# Fitting an antibody to the charged and aromatic surface of CutA

This site on CutA, a bacterial divalent-cation tolerance protein, mixes glutamates and lysines with aromatic rings and polar amides. A binder has to cover the rings while giving a partner to each polar group it takes away from water. Structures and outcomes here are all computed, not measured.

Target sequence: MSLFLVYCPYPTKSQAEQAAKNAVSKKLAVCANIFQSDSIYEWKGELVHDSERVVIFKTIEQKVEELKKFVEENHPYELPAIITFGPSEVNLPYLEWAKGQLL

Starting antibody Fv: VH: EVQLVESGGGLVQPGGSLRLSCAASGFIFGFSRIHWVRQAPGKGLEWVARIIVSSGRIRYADSVKGRFTISADTSKNTAYLQMNSLRAEDTAVYYCAKEGMYPSGGGIAVWGQGTLVTVSS VL: DIQMTQSPSSLSASVGDRVTITCRASQDISDDFINDAAWYQQKPGKAPKLLIYWDDKLASGVPSRFSGSGSGTDFTLTISSLQPEDFATYYCQQQVNGIWTFGQGTKVEIK

The predicted pose of the binder on its target:
């Protein structure tokens, strides 16, 4: 059993904070880290510079699919990026704490 | 040009059924989130249902759960609202609508013209 | 489902007035994810038109005299200087846990 990270950008601080709070309170993630970011991408032939809040959810294998569904369904973007990393090597005391919070 | 065109409205008796269609063009339908929103004559807007086309995930308003079914057919770029066990209070103009795509926006950004459903004996 | 209460239900105003419409989402203890307020304008016989999304973002092509503000359960639409084409009905909308709800509407009439 290992830790998984789910990466998802949100358009505002408030939306990111609510998603993180709900995921943790519903036992879908043990923790969520929220970062300010600048996003650069091409749209209609022009480079766009945008500001986002990235949420990284920390969870375990048994919760990953339910977490992804929660994030997609409640996301303010029509087509959000939901990127999963894992399984990951993690220090054992942290993994045991995470399992205890979610199981 | 992004367009949504509703069809299938009409007169139906209470207890009857009707299927509405929403033909979509000008965007990638499979990546979209499609809504039905209705408005009874002289009344406000009421959200009915939404489908996330890519995953098939669906939500309904409490007022229509168990009676209405939203669906999508990506091969026809068309969303549907199957309405069963119709009641007089279901009489409304039904709009098909689409959420805005990042980065150009959110909310329900694109609306069809609406199709009228009248439920009366 | 969440309830949306708009205030006032109607108002009369003159061209050039500042108009403020408020919207309050009810709270269910299980539904604390309220941060996607949107505002719509509707004229008789027409489909609604999006004005504001994600609380305070102006939709494409909407004049800058429209603005949104607020957070949590309380949201406001402001028209800084009312124009003749702004006489219409306005709806707020919120989304919680995949359920979308409109307010009852506010009719803005010419005084």
């Amino acid at each position: 059993m290992s830790l998984f990270l789910v990466y998802c950008p949100y358009p505002t601080k408030s939306q990111a904070e609510q998603a993180a709070k709900n995921a943790v309170s519903k036992k879908l993630a043990v923790c969520a880290n929220i970062f300010q970011s600048d996003s650069i991408y091409e749209w209609k032939g022009e480079l766009v510079h945008d500001s986002e809040r990235v949420v990284i959810f920390k969870t375990i294998e048994q919760k990953v699919e339910e977490l992804k569904k929660f994030v997609e369904e409640n996301h303010p973007y029509e087509l959000p990026a939901i990127i999963t990393f894992g399984p990951s090597e993690v220090n054992l005391p942290y993994l045991e704490w995470a399992k205890g919070q979610l199981l | 040009e992004v367009q949504l065109v509703e069809s299938g409205g009409g007169l139906v008796q209470p207890g009857g059924s009707l299927r509405l269609s929403c033909a979509a063009s000008g965007f990638i339908f499979g990546f979209s989130r499609i809504h039905w929103v209705r408005q009874a004559p002289g009344k406000g807007l009421e959200w009915v249902a939404r489908i996330i086309v890519s995953s098939g995930r669906i939500r309904y308003a409490d007022s229509v759960k168990g009676r209405f079914t939203i669906s999508a057919d990506t091969s026809k770029n068309t969303a549907y609202l199957q309405m069963n066990s119709l009641r007089a209070e279901d009489t409304a103009v039904y709009y098909c609508a689409k959420e805005g795509m990042y980065p150009s926006g959110g909310g329900i950004a694109v609306w069809g013209q609406g199709t009228l459903v009248t439920v009366s004996s | 489902d969440i309830q949306m209460t708009q205030s006032p239900s109607s108002l009369s105003a003159s061209v050039g007035d500042r108009v403020t419409i408020t919207c309050r989402a009810s709270q269910d203890i299980s539904d604390d994810f309220i941060n996607d307020a949107a505002w719509y304008q509707q004229k008789p016989g027409k489909a609604p038109k999006l004005l504001i999304y994600w609380d305070d973002k102006l939709a494409s092509g909407v004049p800058s005299r429209f603005s949104g503000s607020g957070s949590g359960t309380d949201f406001t639409l402001t028209i800084s200087s009312l124009q003749p084409e702004d006489f219409a009905t306005y709806y707020c909308q919120q989304q919680v846990n995949g359920i979308w709800t409109f307010g009852q509407g506010t009719k803005v009439e010419i005084k």

H: and L: mark the binder's heavy and light chains, and unprefixed residues belong to the target. Numbering is sequential along each chain.

At the start, H:R50 and H:R59 form salt bridges with E73, H:R57 with E72, and H:K98 with E78. CDR-H3 lies against Y41, W43 and Y77, while CDR-L1 meets the helix carrying Q18. This design is the first running best.

## H:S32A + H:P103K

All told, this mutant is predicted to bind about as well as the start, which stays the running best. In CDR-H3, proline packs on Y41 and W43, whereas lysine lies along Y41 and Y77 and pairs with E52. H:Y102 picks up W43 and a backbone hydrogen bond to E78. CDR-H1 position H:32 only grazes E78 either way. The added contacts bring no clear gain.

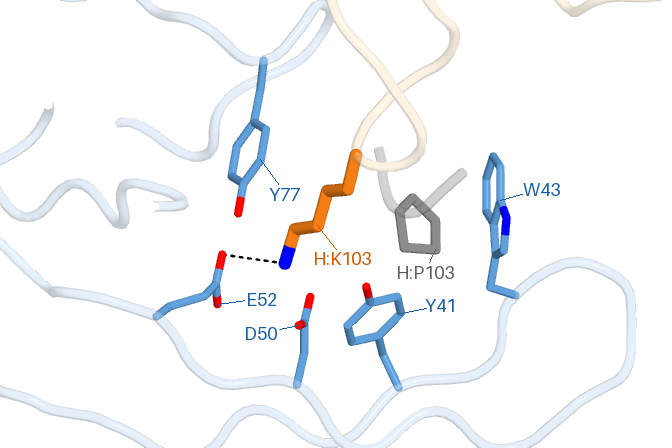
H:P103K near Y41, W43, E52 and Y77, with the old side chain gray, the new one orange and target residues blue. Only one of the repeated predictions is pictured each time, with dashes for its possible hydrogen bonds; the text counts only contacts that most of the models share.

## L:F33Y + L:N35T

Relative to the running best, these CDR-L1 mutations leave the modelled association about the same and are not kept. The L:33 ring moves from Q18 to N22, F70 and N74. L:35 trades packing on S14 for a backbone hydrogen bond to Q18, which L:I34 also makes, while L:N97 loses its bond to N74. Gains and losses may cancel.

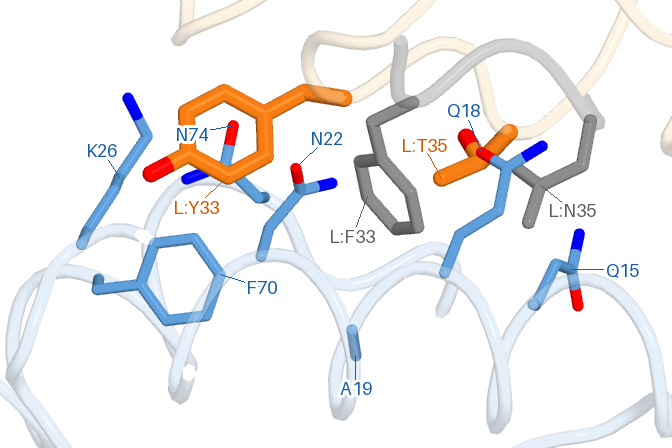
L:F33Y + L:N35T near Q18, N22, F70 and N74.

## H:K98N + H:Y102W + L:D32H

This trio greatly weakens predicted binding and is dropped. No reliable pose emerges, so only the old contacts offer clues. Neutral asparagine cannot replace the H:K98 salt bridge to E78, and tryptophan adds bulk where H:Y102 meets Y41 and Y77. L:D32 only brushes N22.

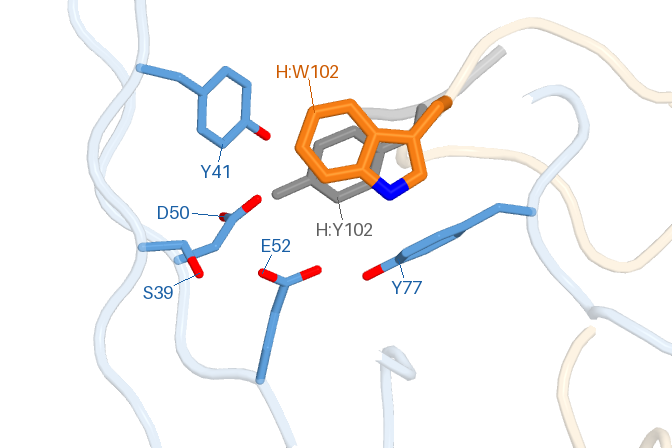
H:Y102W near Y41, E52 and Y77.

## H:S32R + H:K98N + L:N35Y

The mutant is expected to bind far more weakly, with no credible pose, and is discarded. Large side chains replace small ones beside E78 (H:32) and S14 (L:35). H:K98N recurs, suggesting that its salt bridge matters, though crowding could also explain the loss.

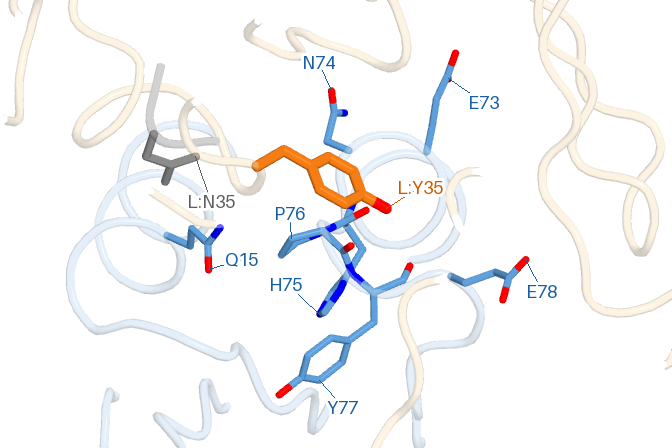
L:N35Y near Q15, N74 and P76, with the mutant laid onto the earlier pose.

## H:M101F + H:P103K + L:D32E

Relative to the running best, this set strengthens the predicted association and is carried forward. H:K103 again reaches Y41, Y77 and E52, and H:Y102 again gains W43 and the E78 backbone. H:101 shifts its light contact from E78 and L79 to W43 and E78. Where L:D32 only skimmed N22, the longer glutamate reaches K26 for a salt bridge and adds a backbone hydrogen bond to N22. H:R59 comes near the like-charged K69. Since H:P103K gave no clear gain earlier, its new companions probably contribute.

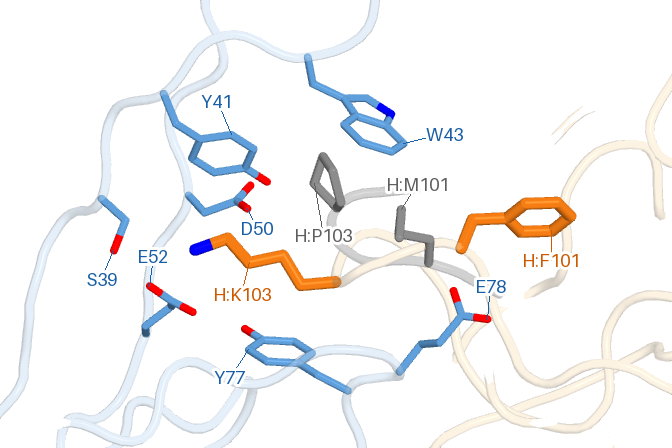
H:P103K + H:M101F near Y41, W43, E52, Y77 and E78.

## L:I34V + L:G98A

These mutations improve computed binding and give the new running best. L:I34 loosely borders Q15, Q18, N22 and N74, and the smaller valine only Q18. In CDR-L3, alanine keeps glycine's backbone hydrogen bond to N74 and adds packing on E73, although L:N97 loses its bond to N74. The methyl may fill a small gap, but neither mutation is tested alone.

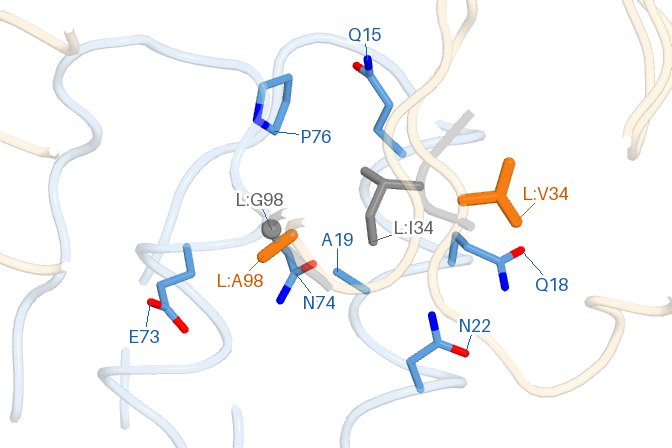
L:I34V + L:G98A near Q18, N22, E73 and N74.

## H:S32A + L:E32N + L:F33Y

All told, the mutant is predicted to bind much as before and is not adopted. L:N32 gives up the K26 salt bridge, only brushing N22 and K26. Tyrosine retains the L:33 ring's packing on Q18, A19, N22 and N74 but loses F70. H:32 remains marginal. The K26 bridge appears dispensable, perhaps because water competes for it.

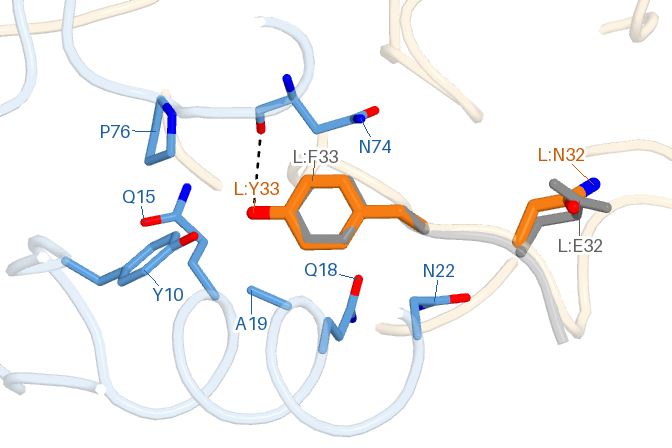
L:F33Y + L:E32N near Q18, A19, N22 and N74.

## H:S55R + L:A98S

Relative to the running best, this pair sharply weakens the modelled association, leaving no dependable pose, and is dropped. In CDR-H2, H:S55 donates a hydrogen bond to E72. Arginine suits that charge but may be too long, and it adds another cation beside H:R57. L:A98S makes the group resting on E73 polar.

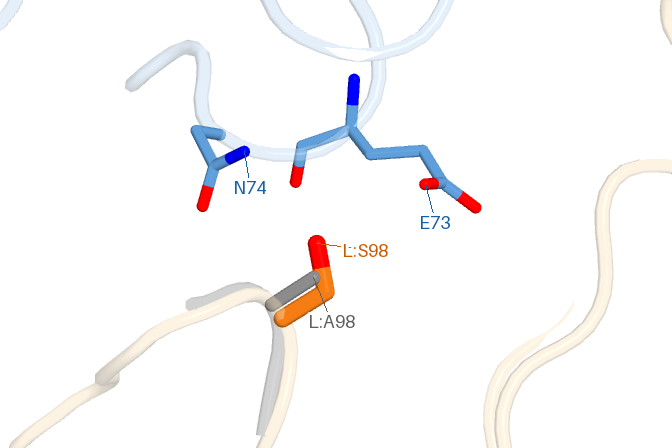
L:A98S beside E73 and N74, with the mutant laid onto the earlier pose.

## H:F31I + L:E32L

These mutations leave predicted binding essentially as is and are not kept. Isoleucine packs on L79 as H:F31 does, so an aromatic ring seems optional there. L:L32 exchanges the K26 salt bridge for packing on N22, again suggesting a tolerant position.

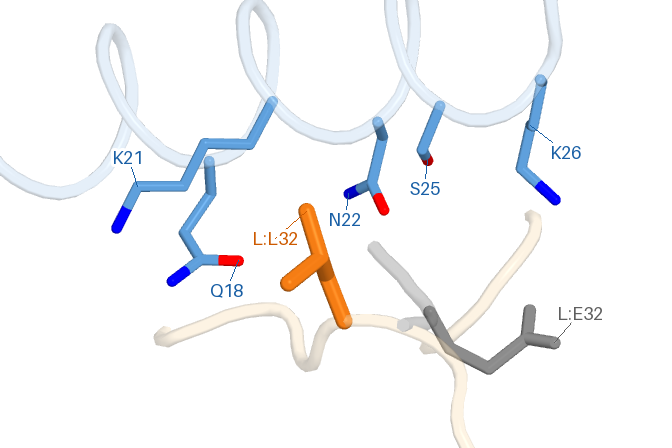
L:E32L near N22 and K26.

## H:S104N + L:E32N + L:F33Y

This mutant is expected to bind more strongly and becomes the running best. H:S104 packs only on W43, while asparagine also packs on Y41 and hydrogen-bonds to it. L:N32 again forgoes K26, L:Y33 loses F70, and H:R59 no longer sits close to K69. The same light-chain pair made little difference alongside H:S32A, so H:S104N is the likeliest source of the gain.

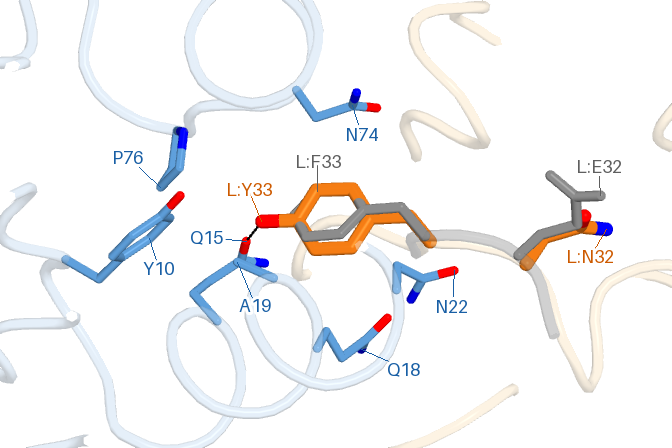
L:F33Y + L:E32N beside Q15, Q18, A19, N22 and N74.

## L:N35T + L:Q95F + L:N97D

Relative to the running best, this set weakens the computed association and is set aside. L:N35 now hydrogen-bonds to Q15, whereas threonine merely grazes Q18. In CDR-L3, two slight contacts become firmer: L:F95 packs on N74, and L:D97 pairs with K26 and makes a backbone hydrogen bond to N74. L:N32 also gains a backbone bond to N22. Losing Q15 may count, but the contacts do not readily explain the decline.

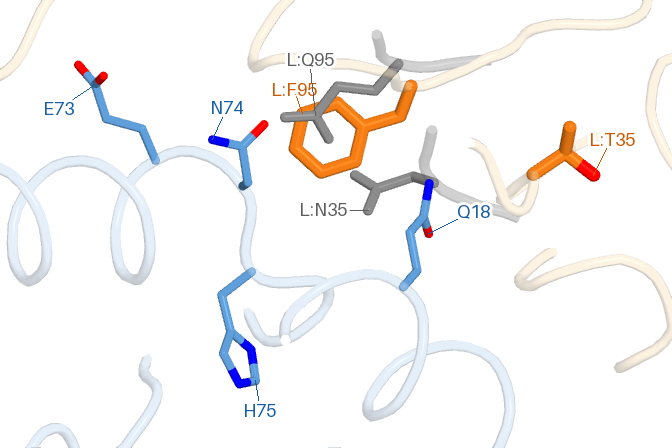
L:N35T + L:Q95F near Q18, E73 and N74, with the old binder laid onto the new pose.

## H:F31L + H:S32A + H:K103P

This combination greatly weakens predicted binding and is discarded. Proline touches W43 but surrenders the lysine's contacts with Y41, Y77 and E52. H:Y102 loses its backbone-to-backbone bonds with E78 and L79, and H:N104 stops packing on Y41. H:L31 packs less firmly on L79, while H:32 still skims E78. The lysine may now support the whole loop, although H:F31L could share the blame.

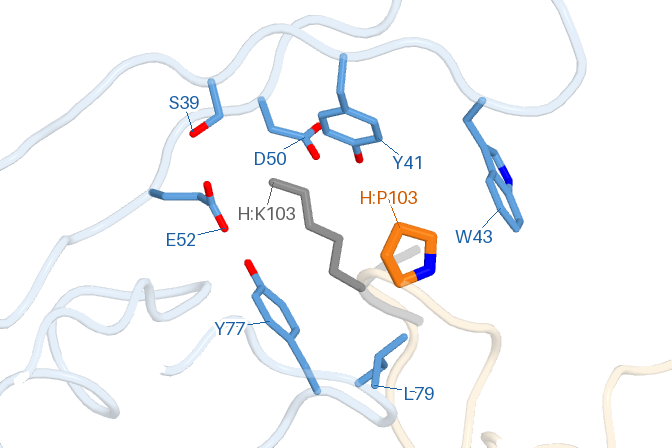
H:K103P near Y41, W43, E52 and Y77.

## H:F31L + H:I52H + L:D31N

All told, the mutant is predicted to bind far more weakly, with no trustworthy pose, and is not kept. H:I52 packs on E72 and E73, where a flat, polar histidine may fit poorly. H:F31L again alters the contact with L79, and L:D31 is only peripheral to K21 and N22. The cause cannot be singled out.

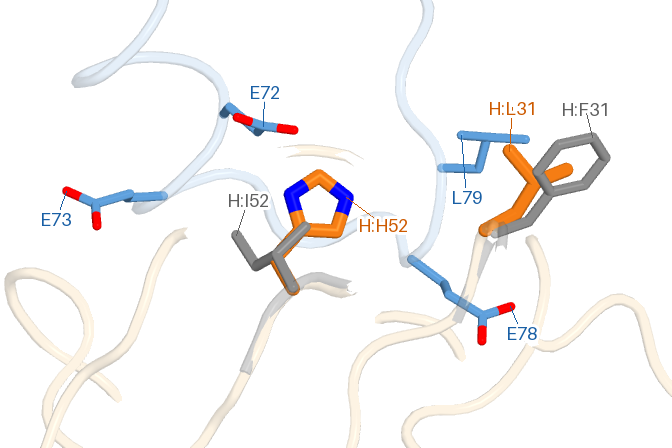
H:F31L + H:I52H near E72, E73, E78 and L79, with the mutant laid onto the earlier pose.

## H:R57E + H:R59L + L:D36N

Relative to the running best, these mutations greatly weaken the modelled association and are dropped. H:E57 turns an unfavorable approach to K69 into a salt bridge, but loses E72 and puts negative charge near E73. H:L59 makes no lasting contact, so its bridge to E73 goes, as does that of H:R50. L:36 loosens against Q15. Pairing with the glutamates seems worth more than accommodating K69.

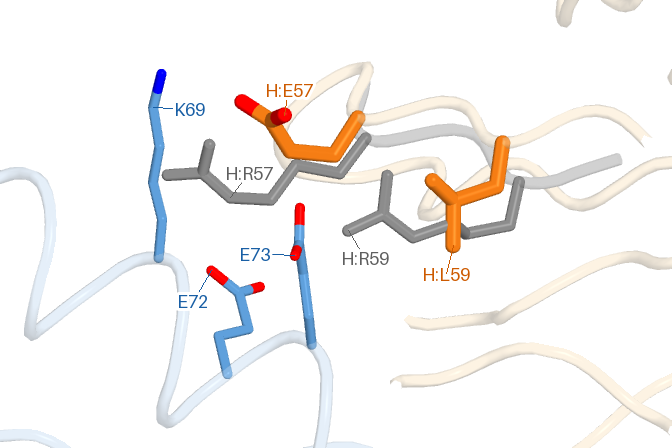
H:R57E + H:R59L near K69, E72 and E73.

## H:S32A + H:Y102G

This pair greatly weakens computed binding and is discarded. H:Y102 packs on W43 and L79 and hydrogen-bonds through the backbone with E78 and L79. Glycine holds none of these, and H:N104 lets go of Y41 and W43. New contacts from H:F101 to E78 and L:N97 to K26 do not compensate. H:32 stays marginal, pointing to the missing tyrosine.

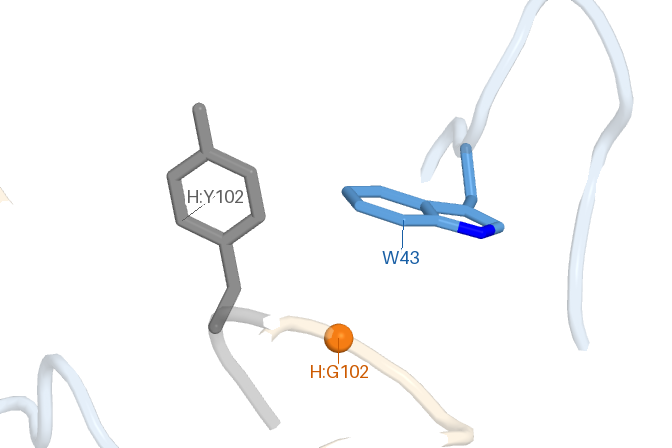
H:Y102G beside W43, with the old binder laid onto the new pose.

## H:Y102G + L:K57H

The mutant is expected to bind more weakly and is not adopted. In place of the tyrosine's packing and bonds, glycine only brushes W43, and this time H:K103 loses Y41, Y77 and E52. H:F101 settles on E78 and L79, and L:Y33 reaches F70. In CDR-L2, L:57 goes from no stable contact to grazing T12. Both glycine mutants unsettle a neighbor, suggesting that tyrosine organizes CDR-H3.

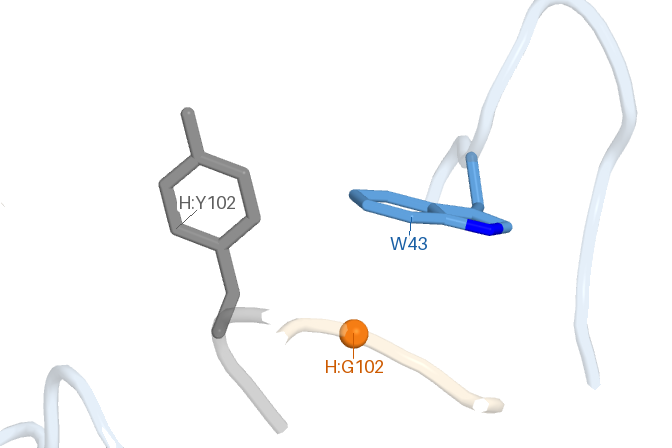
H:Y102G next to W43, with the old binder laid onto the new pose.

## H:S55K + H:Y102L + L:N35Y

Relative to the running best, this set sharply weakens the predicted association and is dropped. No reliable pose remains. Larger side chains replace the hydrogen-bonding partners of E72 (H:S55) and Q15 (L:N35), and leucine removes the ring lying on W43 and L79. Any of these could be responsible.

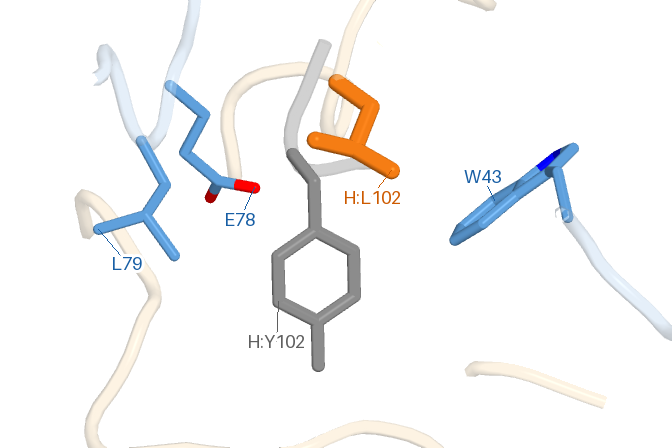
H:Y102L near W43, E78 and L79.

## H:S32Y + H:S55A + H:F101H

These mutations greatly weaken modelled binding, again without a credible pose, and are not kept. H:Y32 adds bulk beside E78, and H:H101 is more polar than the phenylalanine now packed on W43. Alanine cannot hydrogen-bond to E72. With both smaller and larger H:55 replacements faring poorly, the hydroxyl may matter, though it is never removed alone.

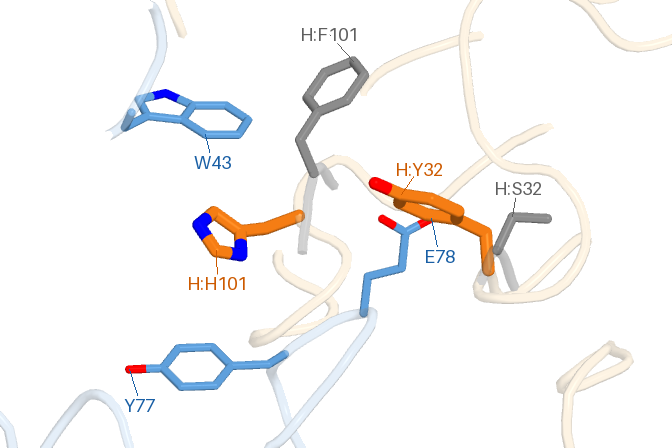
H:F101H + H:S32Y near W43, Y77 and E78, with the mutant laid onto the earlier pose.

## The final design and what CutA asks of a binder

The best design overall comes from the H:S104N + L:E32N + L:F33Y mutant: VH: EVQLVESGGGLVQPGGSLRLSCAASGFIFGFSRIHWVRQAPGKGLEWVARIIVSSGRIRYADSVKGRFTISADTSKNTAYLQMNSLRAEDTAVYYCAKEGFYKNGGGIAVWGQGTLVTVSS VL: DIQMTQSPSSLSASVGDRVTITCRASQDISDNYVNDAAWYQQKPGKAPKLLIYWDDKLASGVPSRFSGSGSGTDFTLTISSLQPEDFATYYCQQQVNAIWTFGQGTKVEIK

It differs from the start by H:M101F + H:P103K + H:S104N + L:D32N + L:F33Y + L:I34V + L:G98A. It is predicted to bind far more strongly, with a confidently modelled interface.

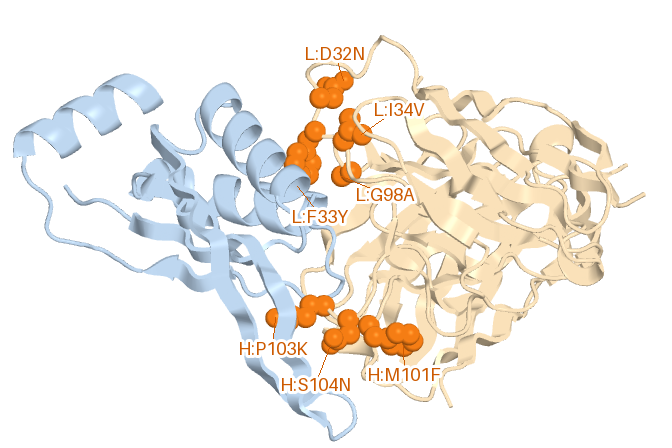
The final complex, with the target pale blue, the binder pale orange and side chains that differ from the start as orange spheres.

The predictions favor cations facing the glutamates: H:R57 for E72, H:R50 and H:R59 for E73, H:K98 for E78, and H:K103 for E52. Around E72 and E73 they also favor a small hydroxyl at H:55 and compact nonpolar groups at H:52 and L:98.

At the aromatic patch, they favor rings at H:101 and H:102 against W43, backbone pairing from H:Y102 to E78 and L79, and an amide at H:104 for Y41. H:31 covers L79 with phenylalanine or isoleucine. On the light chain, the favored design has a ring at L:33 along Q18, A19 and N22, and an amide at L:35 for Q15. The unvaried L:W54 covers P11, P76 and Y77. L:32 is tolerant, and a salt bridge to K26 appears optional.

The predictions argue against stripping positive charge from the acidic patch, replacing H:Y102 or H:S55, returning H:103 to proline, and placing bulky groups at H:32 or L:35. Because every mutant combines mutations, these preferences for individual positions remain inferences.